The target is a Nudix hydrolase domain-containing protein from the Terrabacteria group.

Target sequence: MSDEVEAVEATPSEEPFLESSGGVVYREKNGVMQVAVVQTQRGAWVLPKGAVEREEDPEAAAIREILEETGIEGEVEEDLGKIRYEVRPDLWTGFVPKVVHQYLLRTTGGNIRPDPSEHVEARWIPVADAVRLLHHANERTVMLRAEEILNRKGPEDSGE

Starting binder sequence: PNPGEKMNEKQVKKFLDEIEKFLDKEYSKWEKGKITNNSFKVLVLYIQKNLNLVALNGFEEERIKKIRKRVDEVEKEVDKELEEEKKRKQ

Predicted structure:
Amino acid sequence: MSDEVEAVEATPSEEPFLESSGGVVYREKNGVMQVAVVQTQRGAWVLPKGAVEREEDPEAAAIREILEETGIEGEVEEDLGKIRYEVRPDLWTGFVPKVVHQYLLRTTGGNIRPDPSEHVEARWIPVADAVRLLHHANERTVMLRAEEILNRKGPEDSGE
Amino acid sequence: PNPGEKMNEKQVKKFLDEIEKFLDKEYSKWEKGKITNNSFKVLVLYIQKNLNLVALNGFEEERIKKIRKRVDEVEKEVDKELEEEKKRKQ
Repeated sequence: MSDEVEAVEATPSEEPFLESSGGVVYREKNGVMQVAVVQTQRGAWVLPKGAVEREEDPEAAAIREILEETGIEGEVEEDLGKIRYEVRPDLWTGFVPKVVHQYLLRTTGGNIRPDPSEHVEARWIPVADAVRLLHHANERTVMLRAEEILNRKGPEDSGE
Repeated sequence: PNPGEKMNEKQVKKFLDEIEKFLDKEYSKWEKGKITNNSFKVLVLYIQKNLNLVALNGFEEERIKKIRKRVDEVEKEVDKELEEEKKRKQ
């Protein structure tokens, strides 16, 4: 279990850290805001994410990783902030800082499916259920931010 | 076993095998552009830290010297790329 949550300010830009990007891709179906989540080989539900590549913007990395891991094409709408924590890169002693950029993406296409090299499943679920289902506390916090934003986009504005 | 804990010679040898394997894998990713210069730098520093810890056990000193020399050369490579990256963004 690697659920180590630390609400720690990012280190200065000159200090190295592992860098990943991902987020919450959403759609509206039958009046319900749904988000894509993926399931690890151990059965934990998590947000899609992956390493930022050389010379790649974090937003571009999020779009690419979400497509690779879920099959969903999307466009970034909002910055959901950064998750900062320490990880053990291998079974050795010590932790290194890691930053995961998190974005809210609107679905623009694709069909949900897992990347079987990474995950056993990918699903659309109501955003409220995702808040409860996600394994890591820091990702649940990100999902709560997404839910707040999506509630402001609700049909009430459209139907009034 | 953790390198910050006392290790026998057999454990040290296995640990050094794992370090070299990890470095090979991550260097390949970095060379292909699959991780940022910053991310790779942090992994190089992590390896250096663990080499310092394992050296405290007093085994495999010549092998540790060879691995450290390789890691230091890799660090120079990534530092050069970080410096060039900084210049491109000016």

All structures and effects described here are computed, and none has been confirmed by experiment.

## Candidate 1

One would expect the N2Q/F22L/E81R variant to bind the target far more weakly than its parent sequence, the starting binder. In the parent, binder Phe22 in helix 1 rests against target Asp90 and Trp92, while binder Asn2 and Glu81 only graze the target. The variant yields no reliable model of the complex, so loss of the aromatic ring is only one possible cause.

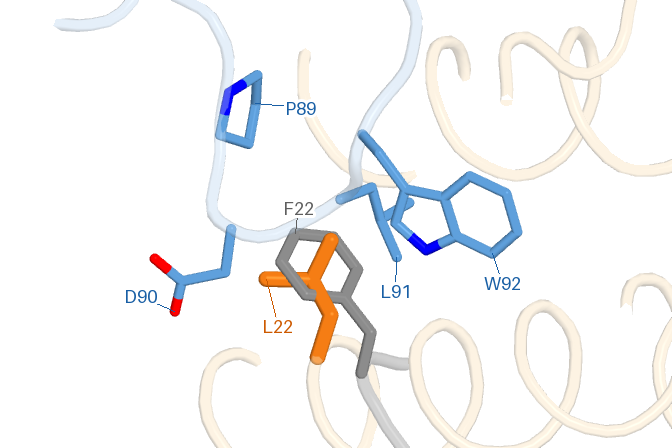
F22L near target Pro89, Asp90, Leu91 and Trp92, with the old side chain in gray, the new one in orange and target residues in blue. Each close-up shows one of several predicted models, with close polar atoms joined by dashes; the text follows the consensus of the predictions, so the two can differ.

## Candidate 2

It would seem that F22Y/L43Q/E81K leaves predicted affinity much lower. Binder Leu43 in helix 2 originally sits against target Leu18 and Pro89, and the variant cannot be placed with confidence. A polar amide probably suits these nonpolar partners poorly, although the other replacements may contribute.

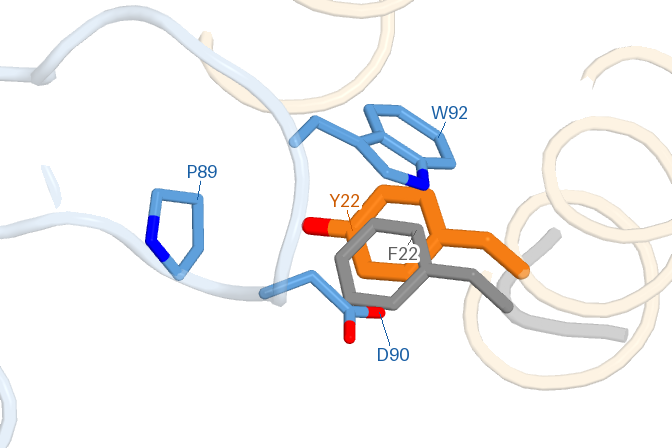
F22Y near target Pro89, Asp90 and Trp92.

## Candidate 3

Following G4P/I35V/N38D, predicted binding is reduced. Binder position 4 still has no stable contact, and position 35 remains peripheral. Binder Asn38 lies against target Pro16, whereas Asp38 only brushes Pro16 and Phe17. A charge beside this nonpolar patch may cost more than is gained from a new hydrogen bond between binder Tyr46 and the target Thr93 backbone.

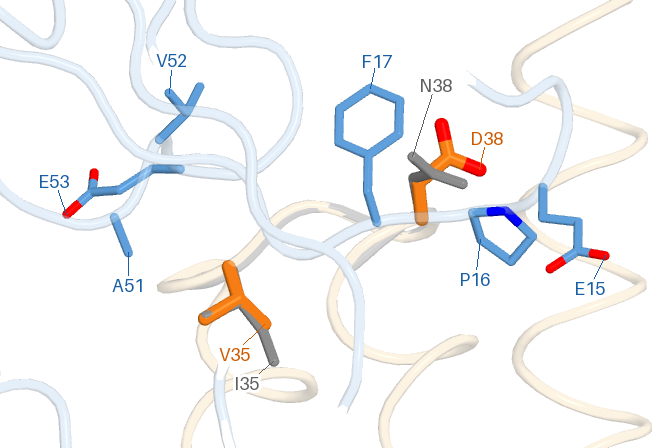
I35V/N38D near target Pro16, Phe17, Ala51, Val52 and Glu53.

## Candidate 4

With N37Y/L43F/K49A in place, the binder is predicted to fall far short of the parent sequence. Larger rings replace binder Asn37, which meets target Arg54, and binder Leu43, which meets target Leu18 and Pro89. Binder Lys49 has little contact to lose. Crowding is conceivable, but no dependable bound structure is available to show it.

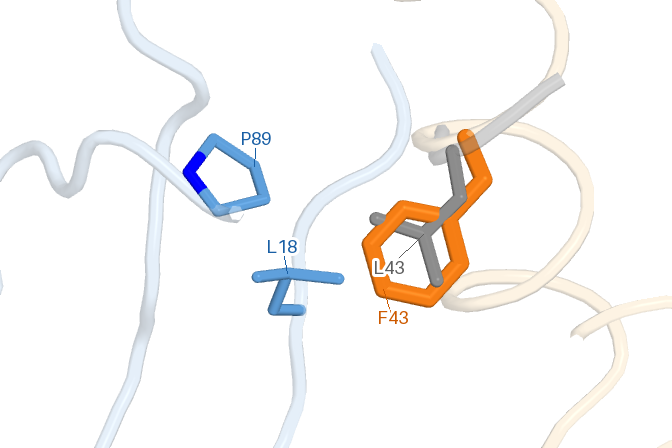
L43F near target Leu18 and Pro89.

## Candidate 5

The L43V/E85D/R88A change seems to hurt predicted binding severely, leaving the binding mode unresolved. Alanine cannot keep the salt bridge from binder Arg88 in helix 3 to target Glu55, which also lies near binder Glu85. Valine, like glutamine and phenylalanine, accompanies a large loss at binder position 43. This suggests that leucine's particular shape matters, although none of these replacements occurs alone.

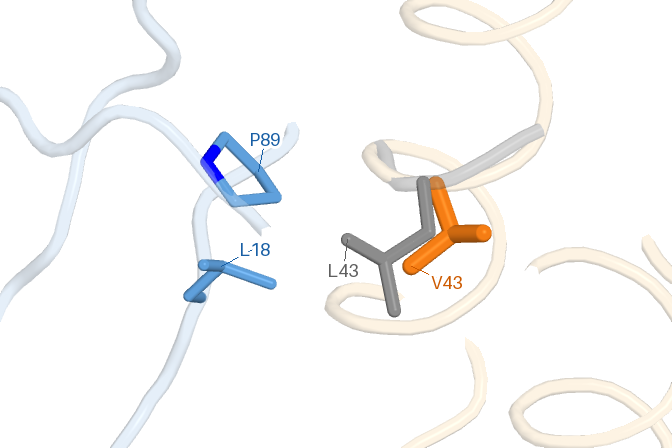
L43V near target Leu18 and Pro89.

## Candidate 6

One would expect the F15T/E18A/N37K variant to bind far more weakly than the parent sequence. Binder Phe15 and Glu18 both originally contact target Trp92. Shortening them may uncover its indole ring, and binder Lys37 could repel target Arg54. Both explanations are tentative because no credible complex emerges.

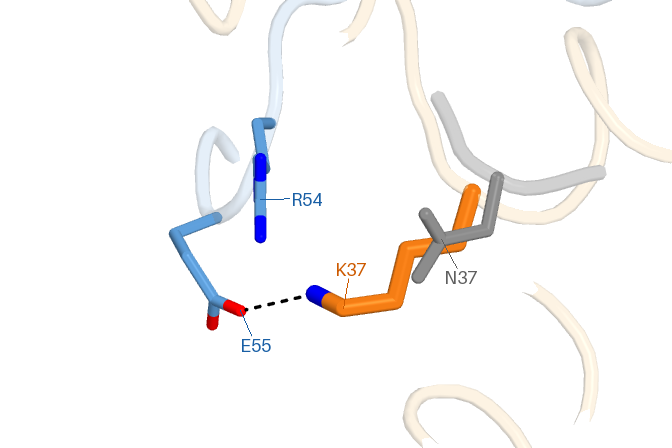
N37K near target Arg54 and Glu55.

## Candidate 7

It would seem that F22V/T36A/E81N leaves predicted affinity lower. Binder Val22 still reaches target Trp92 but loses Asp90. Binder Ala36 keeps both the packing and the main-chain hydrogen bond with target Val52, a bond that needs no particular side chain. New hydrogen bonds, from binder Asn81 to target Arg54 and from binder Tyr46 to the target Trp92 backbone, apparently fail to compensate for the smaller side chains.

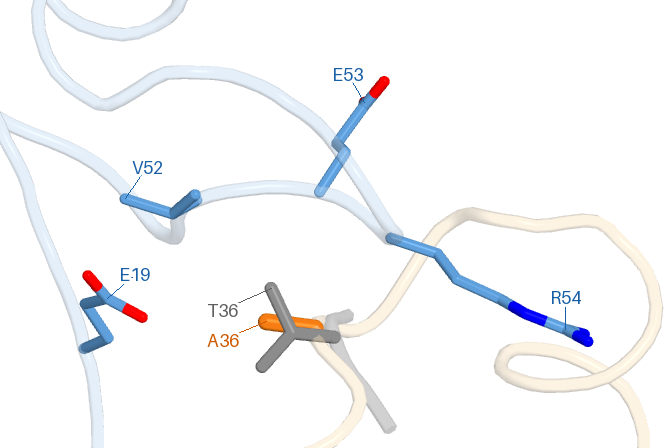
T36A near target Glu19, Val52, Glu53 and Arg54.

## Candidate 8

Following F22L/K34R/E81K, predicted binding is sharply reduced, and the binder's placement is uncertain. Arginine could in principle preserve the salt bridge between binder Lys34 and target Glu53. As in candidate 1, the binder loses Phe22 and gains a positive charge at position 81, near target Arg54, and either could be responsible. The starting binder remains the parent sequence.

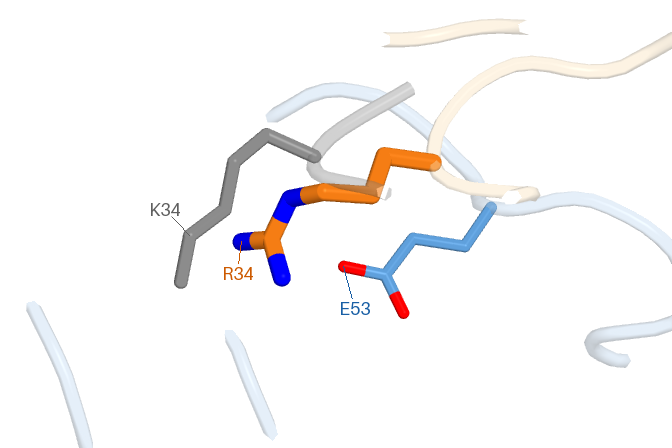
K34R near target Glu53.

## Candidate 9

With F15Y/N37S/N57Q in place, the binder is predicted to outbind the parent sequence. Binder Tyr15 retains the contact with target Trp92, binder Ser37 largely withdraws from target Arg54, and position 57 makes no lasting contact. Elsewhere, binder Phe22 gains target Pro89, and binder Tyr46 settles against target Thr93 and hydrogen-bonds to its backbone. A closer fit around this target loop may explain the gain. All three replacements are carried forward.

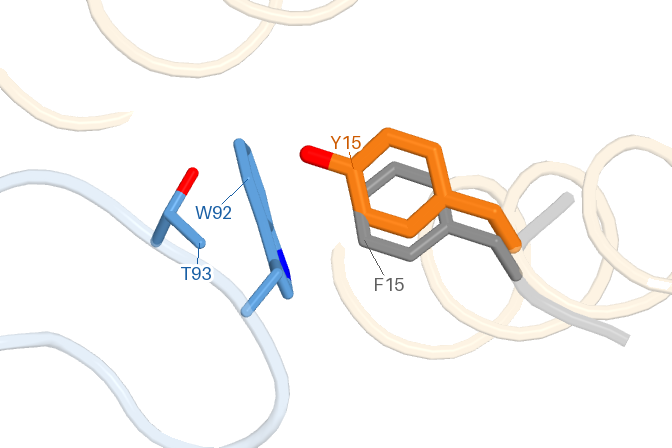
F15Y near target Trp92 and Thr93.

## Candidate 10

The Y15W/W30Y/V42W change seems to hurt modelled binding greatly. Binder positions 15 and 30 keep their contacts with target Trp92 and Arg54, respectively. Binder Val42 nestles among target Pro16, Phe17, Leu18, Val96 and Pro97, whereas Trp42 loses Leu18 and adds a hydrogen bond to the Pro16 backbone. The indole may be too bulky for helix 2 to seat well, although the contacts alone hardly explain so large a loss.

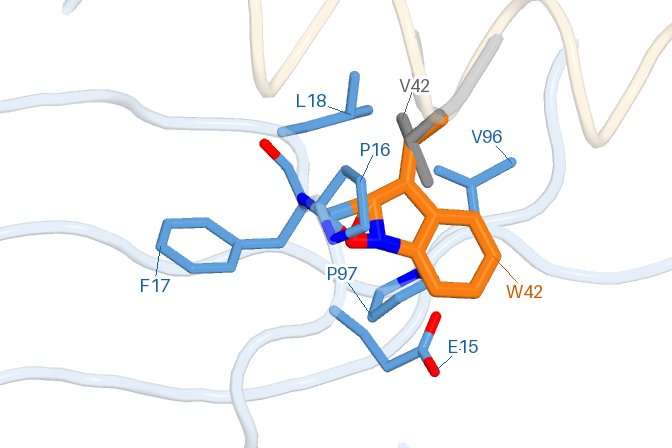
V42W near target Pro16, Phe17, Leu18, Val96 and Pro97.

## Candidate 11

One would expect the W30Q/S39L/L45F variant to bind much more weakly than the parent sequence. All three sites engage the target in the parent: binder Trp30 meets target Arg54, binder Leu45 meets target Pro16, and binder Ser39 touches target Leu18 while hydrogen-bonding to the Glu19 backbone. Leucine lacks serine's small size and hydroxyl, which may matter so close to the target's main chain. Without a trustworthy complex, the cause stays open.

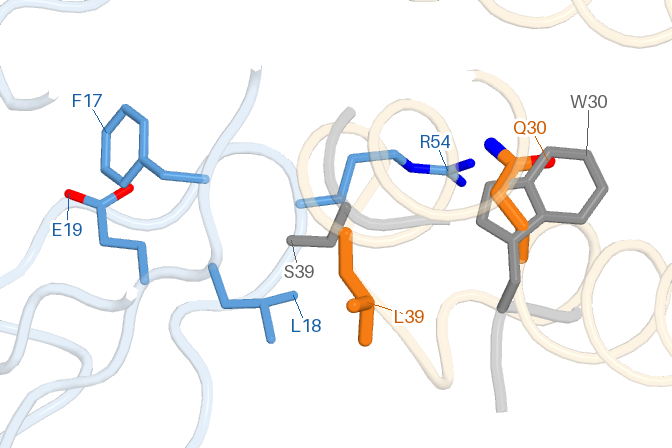
W30Q/S39L near target Phe17, Leu18, Glu19 and Arg54.

## Candidate 12

It would seem that G33D/I35F/E85D leaves computed affinity far lower. Binder Asp33 trades glycine's main-chain hydrogen bond with target Arg54 for packing and a salt bridge. Binder Trp30 loses its hold on that arginine, binder Lys34 loses its salt bridge to target Glu53, and binder Phe35 stays peripheral. Glycine may permit a loop shape that supports the neighbouring contacts. The shorter binder Asp85 also gives up the salt bridge that Glu85 makes with target Arg54 in this parent.

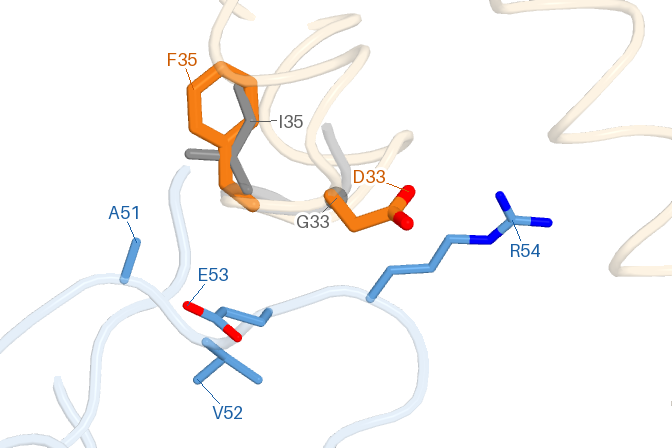
G33D/I35F near target Ala51, Val52, Glu53 and Arg54.

## Candidate 13

Following K14E/E31K/V42A, predicted binding is greatly enhanced. Binder Ala42 keeps only target Pro16 and Phe17 from valine's partners. However, binder Ser39 gains a main-chain hydrogen bond with target Phe17, and binder Thr36 now touches and hydrogen-bonds to target Glu19. A small residue may let helix 2 approach more closely, consistent with the loss accompanying Trp42. The charge reversals at binder positions 14 and 31 make little or no contact but could act at longer range. This candidate becomes the parent sequence.

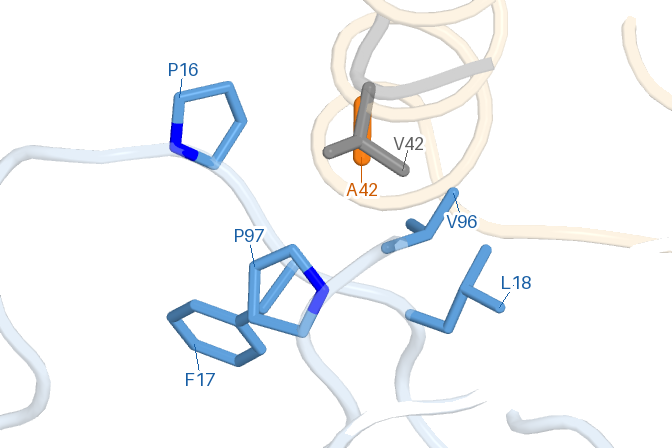
V42A near target Pro16, Phe17, Leu18, Val96 and Pro97.

## Candidate 14

With K49R/N50Q/L56K in place, the binder is expected to outbind the parent sequence. Binder Arg49 hydrogen-bonds to the target Phe95 backbone, where lysine has no stable contact. Binder Gln50 rests on target Thr93, giving up asparagine's hydrogen bond to that backbone and its contact with target Trp92. Position 56 stays out of the interface.

Target Trp92 also loses binder Ile19 but gains binder Pro1, Met7 and Glu14. This rearrangement and the arginine's bond plausibly outweigh the losses, which include the bond between binder Ser39 and target Phe17. All three replacements are retained.

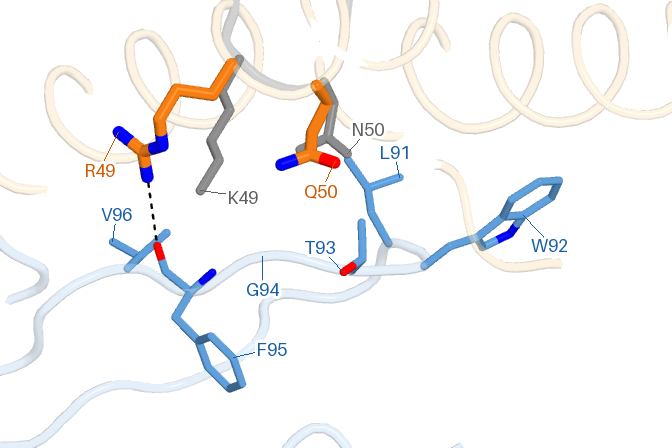
K49R/N50Q near target Trp92, Thr93, Gly94 and Phe95.

## Candidate 15

The Y15I/F22I/I35Y change seems to hurt predicted binding badly. In the parent, binder Tyr15 contacts target Leu91 and Trp92 and hydrogen-bonds to the Trp92 backbone, whereas Ile15 keeps only the Trp92 packing. Binder Ile22 loses target Pro89, and binder Pro3 and Glu14 release target Trp92. Binder Tyr35 gains contact with target Ala51 and a main-chain bond with target Arg54, but such gains appear insufficient to offset removing two aromatic rings from helix 1.

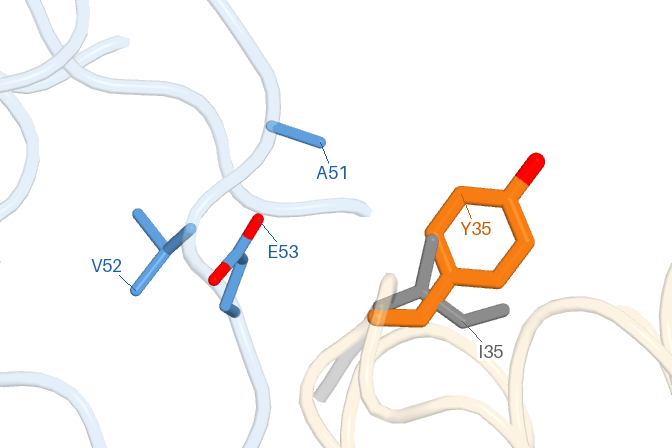
I35Y near target Ala51, Val52 and Glu53.

## Candidate 16

One would expect the Y15F/K25E/Q57H variant to bind more weakly than the parent sequence. Binder Phe15, lacking the hydroxyl, still touches target Trp92 but loses the bond to its backbone and the contact with Leu91. K25E removes a salt bridge to target Asp90, while position 57 remains uninvolved. Target Trp92 exchanges contacts with binder Pro1, Pro3 and Met7 for new ones with binder Glu18, Ile19 and Phe22. Either lost polar interaction could underlie the decline.

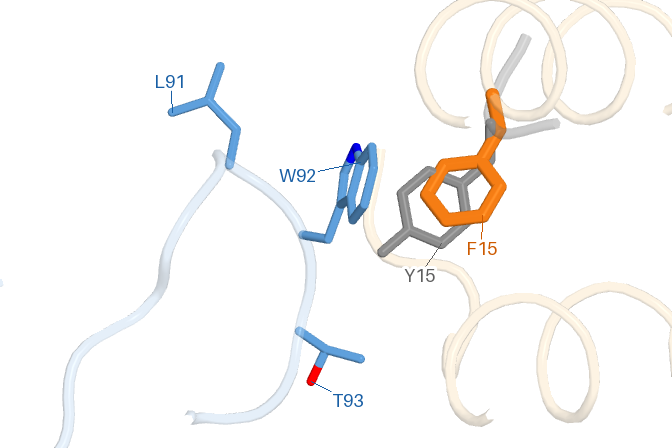
Y15F near target Leu91, Trp92 and Thr93.

## Resulting design

Candidate 14 is the best design overall, with a confidently modelled interface and predicted binding far stronger than that of the starting binder. It carries K14E/F15Y/E31K/N37S/V42A/K49R/N50Q/L56K/N57Q.

Final binder sequence: PNPGEKMNEKQVKEYLDEIEKFLDKEYSKWKKGKITSNSFKALVLYIQRQLNLVAKQGFEEERIKKIRKRVDEVEKEVDKELEEEKKRKQ

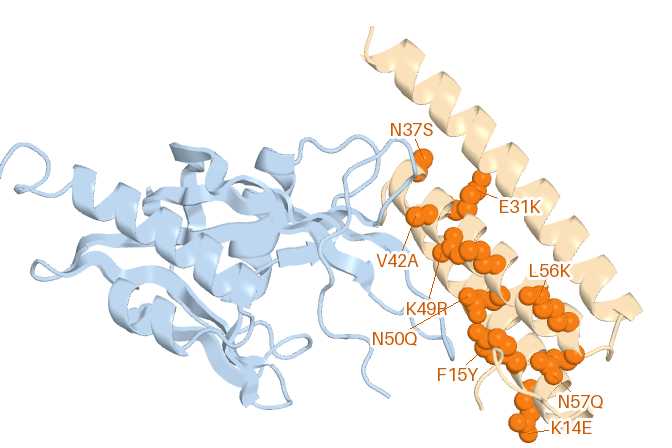
The final complex, with the target in pale blue, the binder in pale orange and side chains that differ from the start as orange spheres.

## Target preferences

Because every candidate combines several replacements, preferences at single positions are inferences. Around the target loop from Pro89 to Phe95, the predictions favor aromatic packing supported by polar bonds. Binder Tyr15, Phe22 and Tyr46 supply the rings, and both tyrosines and Arg49 hydrogen-bond to the target backbone. Binder Lys25 pairs with target Asp90, while the binder's N-terminal loop, Glu14 and Glu18 help cover target Trp92.

Against target Pro16 to Glu19, the predictions favor small residues at binder positions 39 and 42, leucine at 43, and neutral hydrogen-bonding side chains at 36 and 38. Along target Val52 to Glu55, they favor keeping binder Trp30, the main-chain bonds of Gly33 and Thr36, and complementary charges. Binder Lys34 and Arg88 pair with target Glu53 and Glu55, respectively, and binder Glu81 and Glu85 pair with target Arg54.

On these predictions, the binder changes to avoid are added bulk at 39 or 42, replacement of Leu43 or Gly33, loss of the rings at 15 and 22, negative charge at 25 or 38, and positive charge at 81.